A lone tryptophan sits among the helices that form most of this binding site on the probable GTP-binding protein EngB from Fannyhessea vaginae. The binder is a nanobody.

Target sequence: MNENKGISMAIQYEQAHFEAAYGTAQQLPASTTPEIIFCGRSNVGKSSLINKLLKRKALARTSSQPGKTANINFFNVDGIRFVDLPGYGFAKVSKAERERWSSLISGYFEDNRSFNLVICLIDIRIDAQQLDKDMLTYVIHEELPYVVAFTKADKLTHSKALAARTKLCKALEVPQDKTIITSAETGEGMADLRRCIEEHALS

Starting nanobody: QVQLVESGGGLVQVGGSLRLSCVVSGSFDDFASYGWYRQAPGKRREMVADIILLVLKIYAGSVKGRFTISRDNAKKTSYLQMNNVKPEDTGVYYCRLIDDDEYWGQGTQVTVSS

A model of the two together, with the target as the first chain:
């Protein structure tokens, strides 16, 4: 018999399901439950990270083609919404699609939402990019809870990953203790990221 | 070669309103950030307002609720609407554009008088 049954508070990540996708701000549901937000540049590995985090193979799908409609995708696990924002910095999109993306993003962030944690994904292999600094500047200025997930760490040696984090934190003006080195391929950082999520969603 | 030209500066009475414009010419990233900065005599240049990621607006605490930044993408123009101005708003106002590079206008003087 496990005498500590009342201490188990783990989110059942593998029970996650797709809730809905929204293409316009007017369609967004009311924010009545905790929301964990994922943002980052296109191709940063966001879908792979979300799938690894939720212990699922293909629940979140990568945006595959330039010019395809970008949506906000909602996943739900244990009443917590995992909000997958469309990536920024994409190329070869129409003016109309760019404007729709802009209205969707502003509608999301300007809405009265829970904003429990913003997870900013940044590819650890790439020098600091202005769009990532812009997103972090917004999140920090608006005092939203956040963490930086440096992605694709499996592509570097451990020593190079540590050096890259130091350089990126300086350029992005974020403290290292707000960052987690991660790899969807190896699972590095997933336990730390889940702990961070639980601290912000279950309090 | 990106060039930024501010206009709309001048003398304004305390409590009044003024609208600054910044017309950008040249080729730049569609996701470039527009910003307005200001510098009072003997002070450092400080951020007043930014629009980032096309749409997300950031304001200095001293101007929040009084100033509004906007952009017109078709005209490649950024605006700063200044309402209920105060003497501490006096300074040279600079337009800024950032993509991979940082670009500044030459500035336009705003003077708040009582």

All structures and binding outcomes here are predictions, with no affinity measurements behind them. Numbering runs sequentially along each chain, not by an antibody scheme. Residues belong to the nanobody unless marked as the target's.

## Variant 1

What follows from F31N in CDR1 with I52K and L56I in CDR2?

Result: Predicted binding is far weaker, and no reliable pose emerges. Phe31 originally rests against target Phe90, Trp101 and Leu131, and Ile52 against target Asp134 and Tyr138. Polar replacements probably spoil this packing, though no single mutation can be blamed.

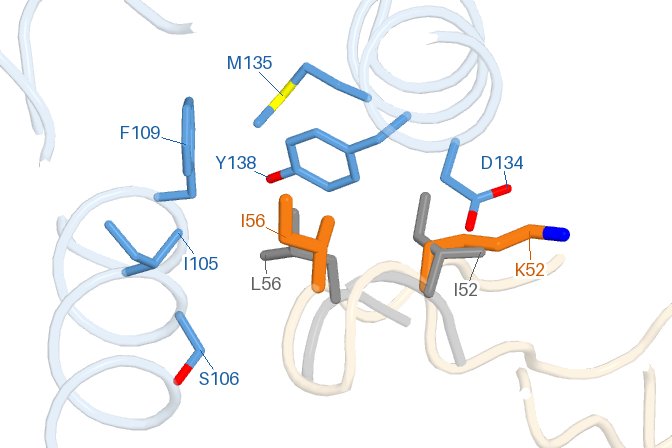
L56I and I52K, old side chains gray and new orange, with target residues including Phe109 and Tyr138 in blue. These views use one predicted model apiece and draw its polar contacts as dashes; the description keeps to bonds found in a majority of the models.

## Variant 2

How does CDR1's D30R fare alongside CDR2's L53V and L56M?

Result: Computed binding goes down sharply, leaving the pose uncertain. Arginine would replace Asp30's salt bridge to target Arg98 with like charges, while valine may fall short of Leu53's partners, target Tyr88, Leu131 and Met135.

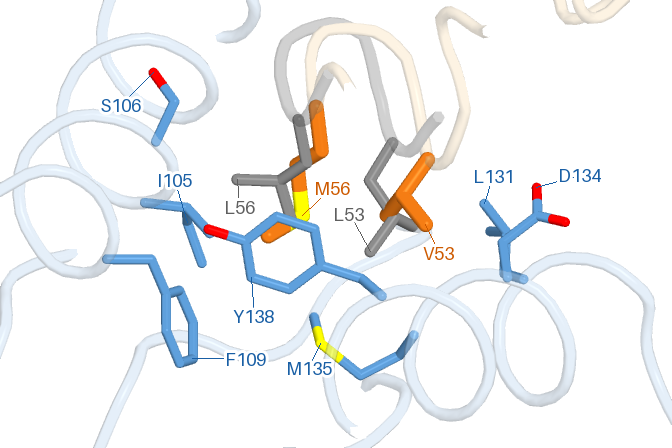
L53V and L56M near target Phe109, Leu131 and Met135.

## Variant 3

What does I52L in CDR2 do alone?

Result: It is predicted to be helpful and enters the working design. Leucine keeps the contacts with target Asp134 and Tyr138 and takes over target Thr137 from Ile58. Branching farther from the backbone apparently suits this helix face.

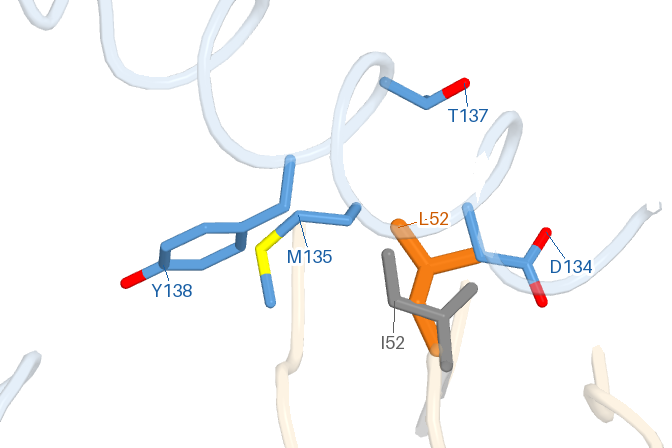
I52L beside target Asp134, Thr137 and Tyr138.

## Variant 4

How does S33N in CDR1 compare?

Result: It underperforms in silico. Asparagine still hydrogen-bonds to target Asp134, but Asp30 loses its salt bridge and Phe31 leaves target Trp101 and Leu131. The larger side chain may displace the loop.

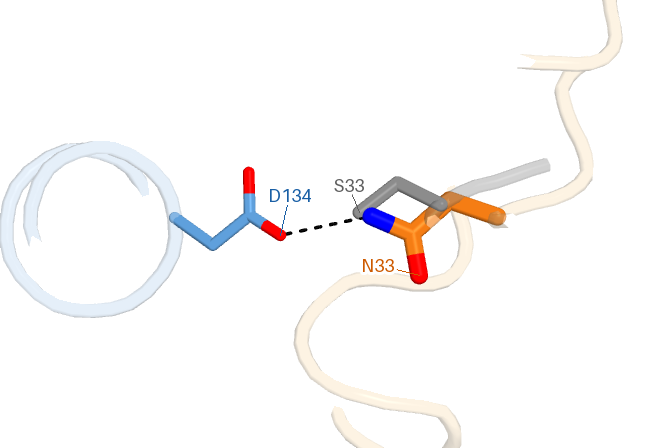
S33N beside target Asp134.

## Variant 5

What happens with L56Y in CDR2?

Result: Predicted binding is weaker. Like leucine, tyrosine meets target Ile105, Phe109, Met135 and Tyr138, and framework Arg71 even gains a salt bridge to target Glu99. The contacts leave the decline unexplained, although a bulky ring may fit this hydrophobic patch less well.

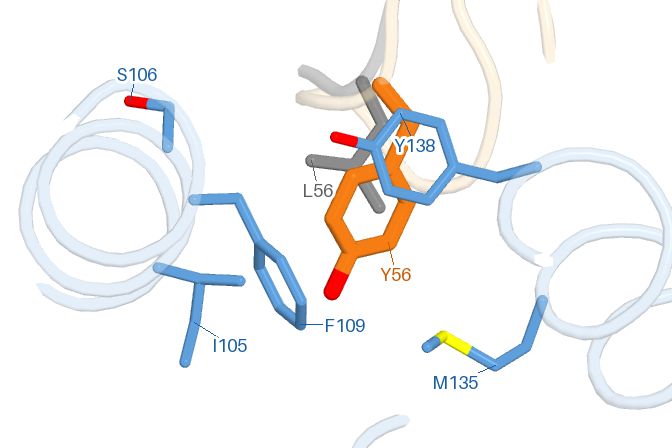
L56Y among target Ile105, Phe109, Met135 and Tyr138.

## Variant 6

What comes of S33T in CDR1 plus K57V and Y59A in CDR2?

Result: The set is predicted to be harmful. Thr33 retains the hydrogen bond to target Asp134, Ala59 retains the backbone bond to target His141, and Val57 stays peripheral. Leu56 loses target Met135, which may contribute.

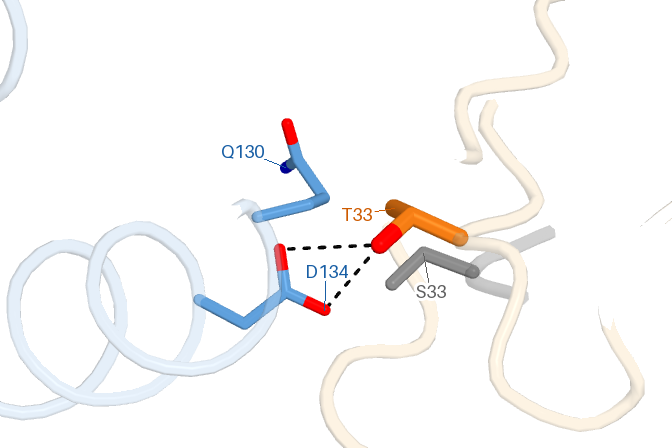
S33T with target Gln130 and Asp134.

## Variant 7

Does K57F in CDR2 change anything?

Result: Computed binding goes down. Lysine only grazes target Tyr138, and phenylalanine merely brushes target Tyr138 and Glu142. The ring seems to find little to bury itself against, while Leu56 loses target Ile105.

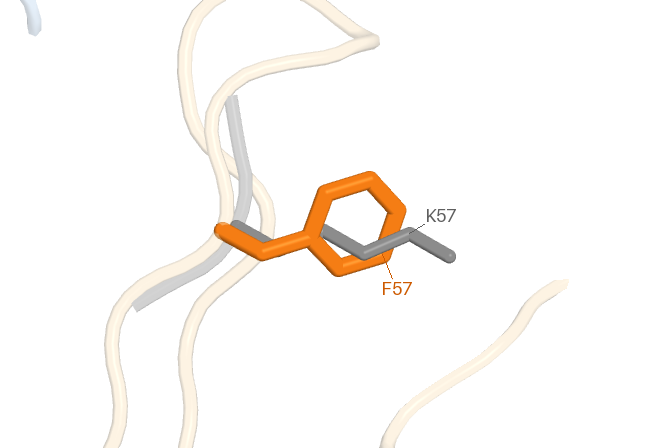
K57F, with no target residue close enough to draw.

## Variant 8

What do S33G, L52D and I98M, one in each CDR, do together?

Result: They are predicted to destabilize the complex greatly, and no dependable pose is found. Leu52 lies against target Asp134, so aspartate there plausibly trades packing for repulsion. Glycine may also loosen CDR1.

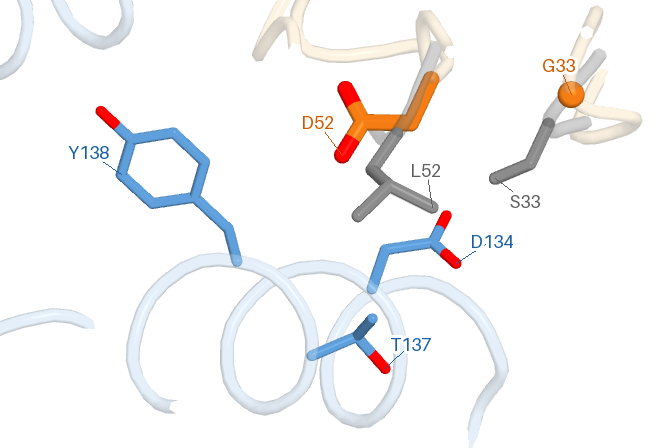
L52D and S33G near target Asp134, Thr137 and Tyr138.

## Variant 9

How does F31V in CDR1 perform with L53M and I58L in CDR2?

Result: Predicted binding is weaker. Val31 gives up the ring's contacts with target Phe90, Trp101 and Leu131, and Met53 loses target Asp134 and Met135. Leu58 adds target Thr137 and Glu142, apparently too little to compensate.

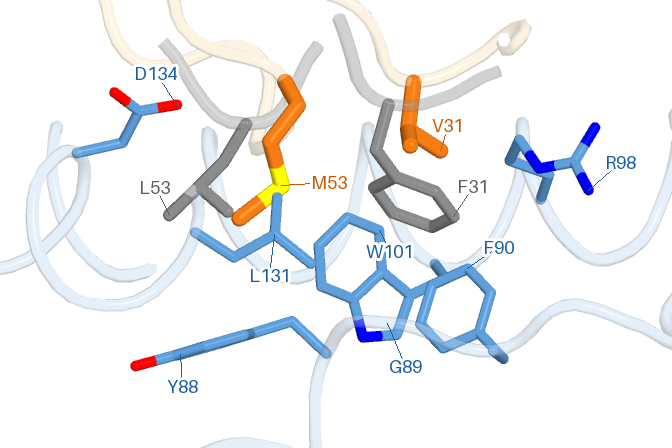
L53M and F31V near target Tyr88, Phe90, Trp101 and Leu131.

## Variant 10

What about Y34I, L54M and I98A, spread across the three CDRs?

Result: They are predicted to be harmless, but are not kept. Position 34 makes no steady contact, position 54 shifts from target Arg98 to Trp101, and Ala98 lets go of target Gln130. Ser33's hydrogen bond also disappears, suggesting that it is dispensable.

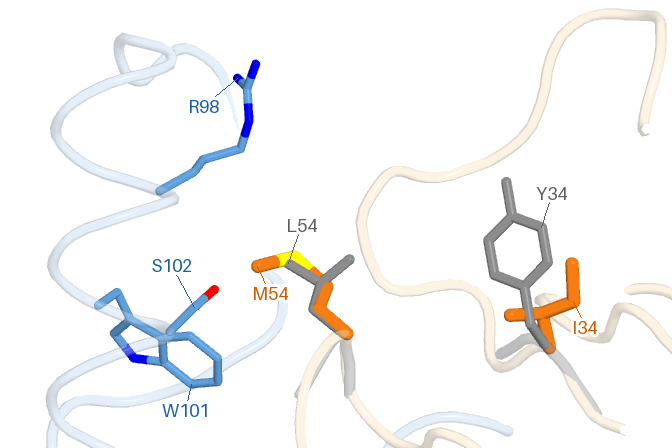
L54M and Y34I with target Arg98, Trp101 and Ser102.

## Variant 11

What is the effect of L54F in CDR2 and I98Y in CDR3?

Result: Computed binding stays about level, and the working design stands. Phe54 keeps target Arg98 and adds target Ser102, while Tyr98 adds a hydrogen bond to target Gln130. The cost of displacing water may offset these extra contacts.

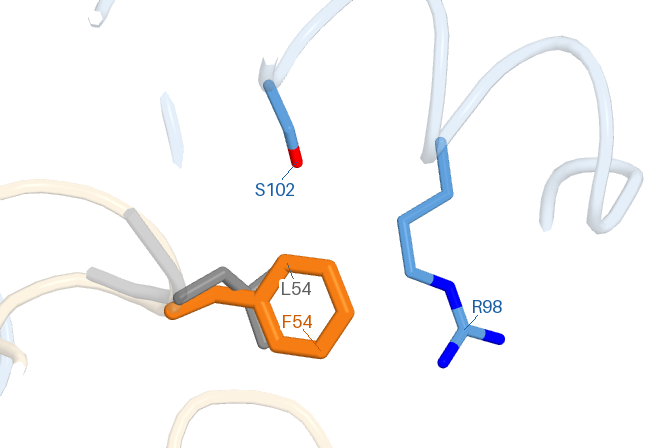
L54F beside target Arg98 and Ser102.

## Variant 12

Where do S33A in CDR1 and D100E in CDR3 lead?

Result: Predicted binding is stronger, and both are carried forward. Ala33 gives up the hydrogen bond and only skims target Asp134, while position 100 has no steady contact before or after. The contacts do not explain the gain, and neither mutation can claim it alone.

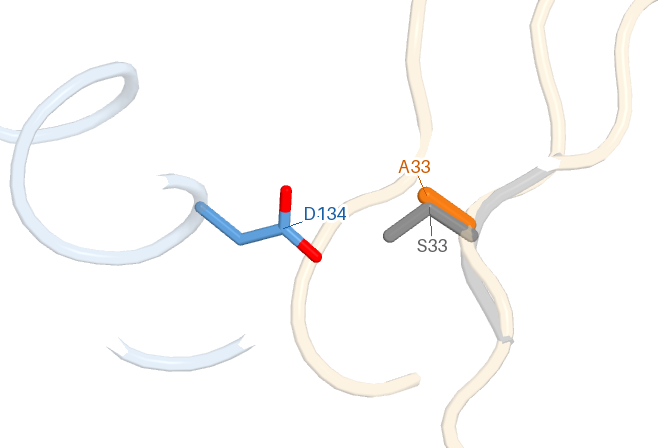
S33A beside target Asp134.

## Variant 13

How does I98T in CDR3 fare by itself?

Result: It is predicted to be harmless, and is not adopted. Threonine lies against target Gln130 as isoleucine does, so this polar neighbor seems not to need a large hydrophobic partner.

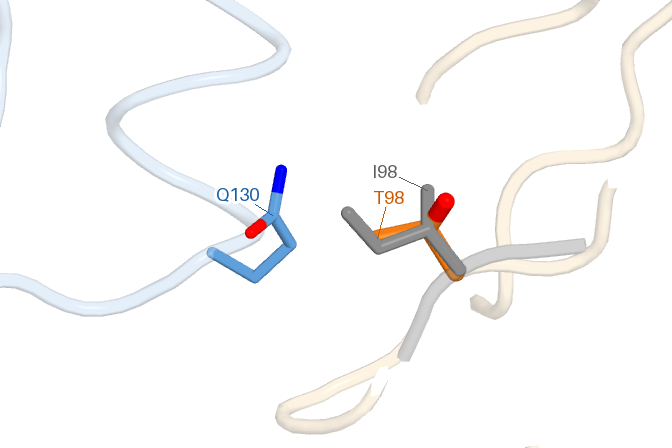
I98T beside target Gln130.

## Variant 14

What if CDR2 takes L52Y and L56F, and CDR3 takes D99L?

Result: The variant underperforms in silico. Tyr52 loses target Tyr138, and Tyr59's backbone bond to target His141 breaks. Phe56 keeps leucine's partners, and position 99 still hardly reaches target Gln130. The larger rings may nudge CDR2 away from the helix.

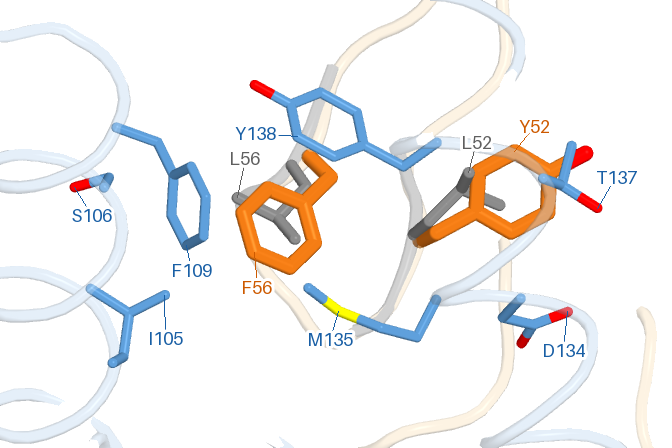
L56F and L52Y near target Phe109, Asp134 and Tyr138.

## Variant 15

How do F31Y, I58E and I98Y, one per CDR, compare?

Result: Computed binding goes down steeply, with no trustworthy pose. An added hydroxyl may crowd Phe31's niche by target Phe90 and Trp101, and glutamate puts charge where Ile58 meets target Tyr138 and His141. I98Y, tolerated in variant 11, is the less likely cause.

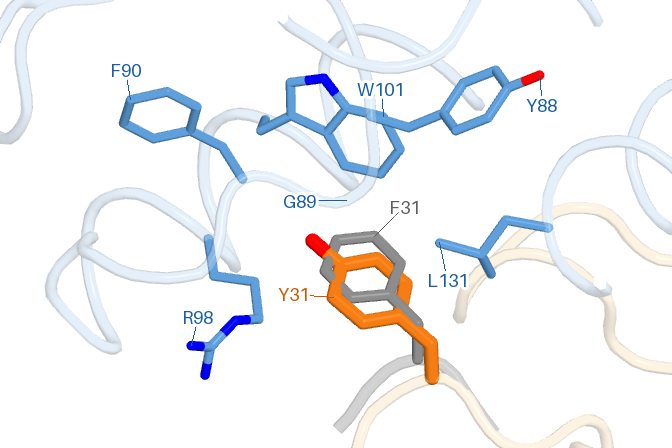
F31Y among target Tyr88, Phe90, Trp101 and Leu131.

## Variant 16

What does V55I in CDR2 bring?

Result: It is predicted to destabilize the complex. Valine touches target Ser102, Ile105 and Ser106, whereas isoleucine keeps only the serines, and Leu56 loses target Met135. There may be no room for the extra carbon.

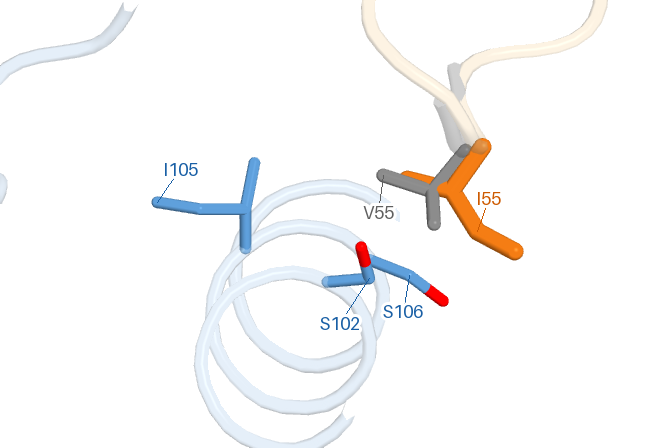
V55I beside target Ser102, Ile105 and Ser106.

## Variant 17

What follows from Y34L, L54G and I98T, one in each CDR?

Result: Computed binding goes up, and all three are kept. Gly54 nearly abandons leucine's contacts with target Arg98 and Trp101, but Phe31 gains target Tyr88 and Arg98, and Val55 trades target Ile105 for Trp101. Leu34 has no steady contact, and Thr98 stays on target Gln130. Glycine may let its neighbors settle closer, though it is never tested alone.

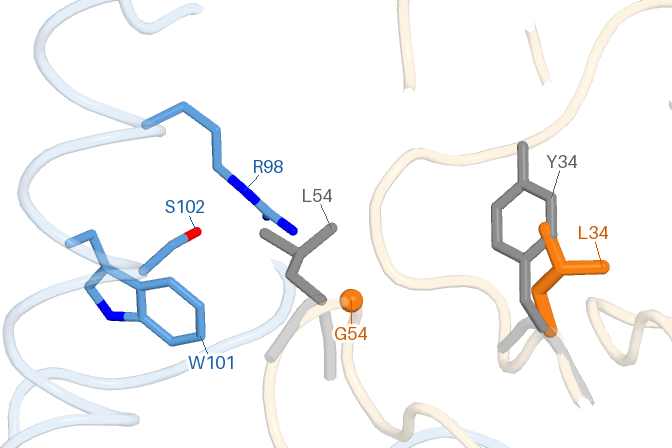
L54G and Y34L with target Arg98, Trp101 and Ser102.

## What the predictions favor

Variant 17 is the best overall, carrying S33A, Y34L, I52L, L54G, I98T and D100E. It far outperforms the start in silico, and its interface is modelled with confidence.

Final nanobody: QVQLVESGGGLVQVGGSLRLSCVVSGSFDDFAALGWYRQAPGKRREMVADILLGVLKIYAGSVKGRFTISRDNAKKTSYLQMNNVKPEDTGVYYCRLTDEDEYWGQGTQVTVSS

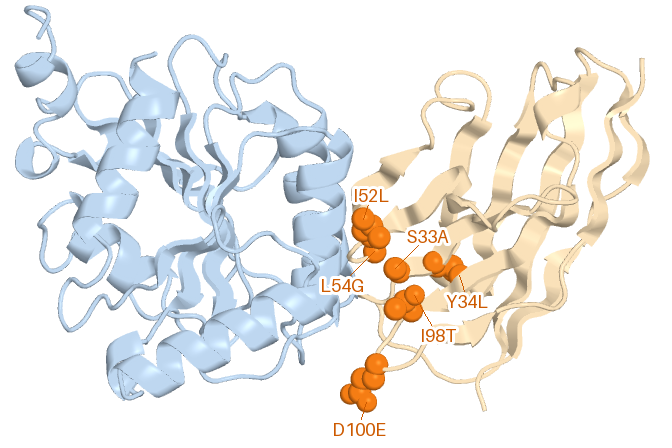
The final complex, target pale blue and binder pale orange, with side chains that differ from the start as orange spheres.

The predictions favor closely fitted hydrophobic packing from CDR1 and CDR2. Phe31 supplies a ring for target Tyr88, Phe90 and Trp101. Leucines at 52, 53 and 56 cover the target helix from Leu131 to Tyr138, with Leu56 also reaching target Ile105 and Phe109. Compact Val55, aliphatic Ile58 and the backbone of Tyr59 complete the surface, while Asp30 ends with a backbone hydrogen bond to target Arg98.

Small residues at 33 and 54 appear in improved combinations, and positions 54 and 98 tolerate variety. The predictions argue against extra bulk at 33 and 55 and against rings at 56 and 57. With less certainty, since those mutations come in groups, they also disfavor replacing Phe31 or Leu53, reversing Asp30's charge, and placing charge at 52 or 58.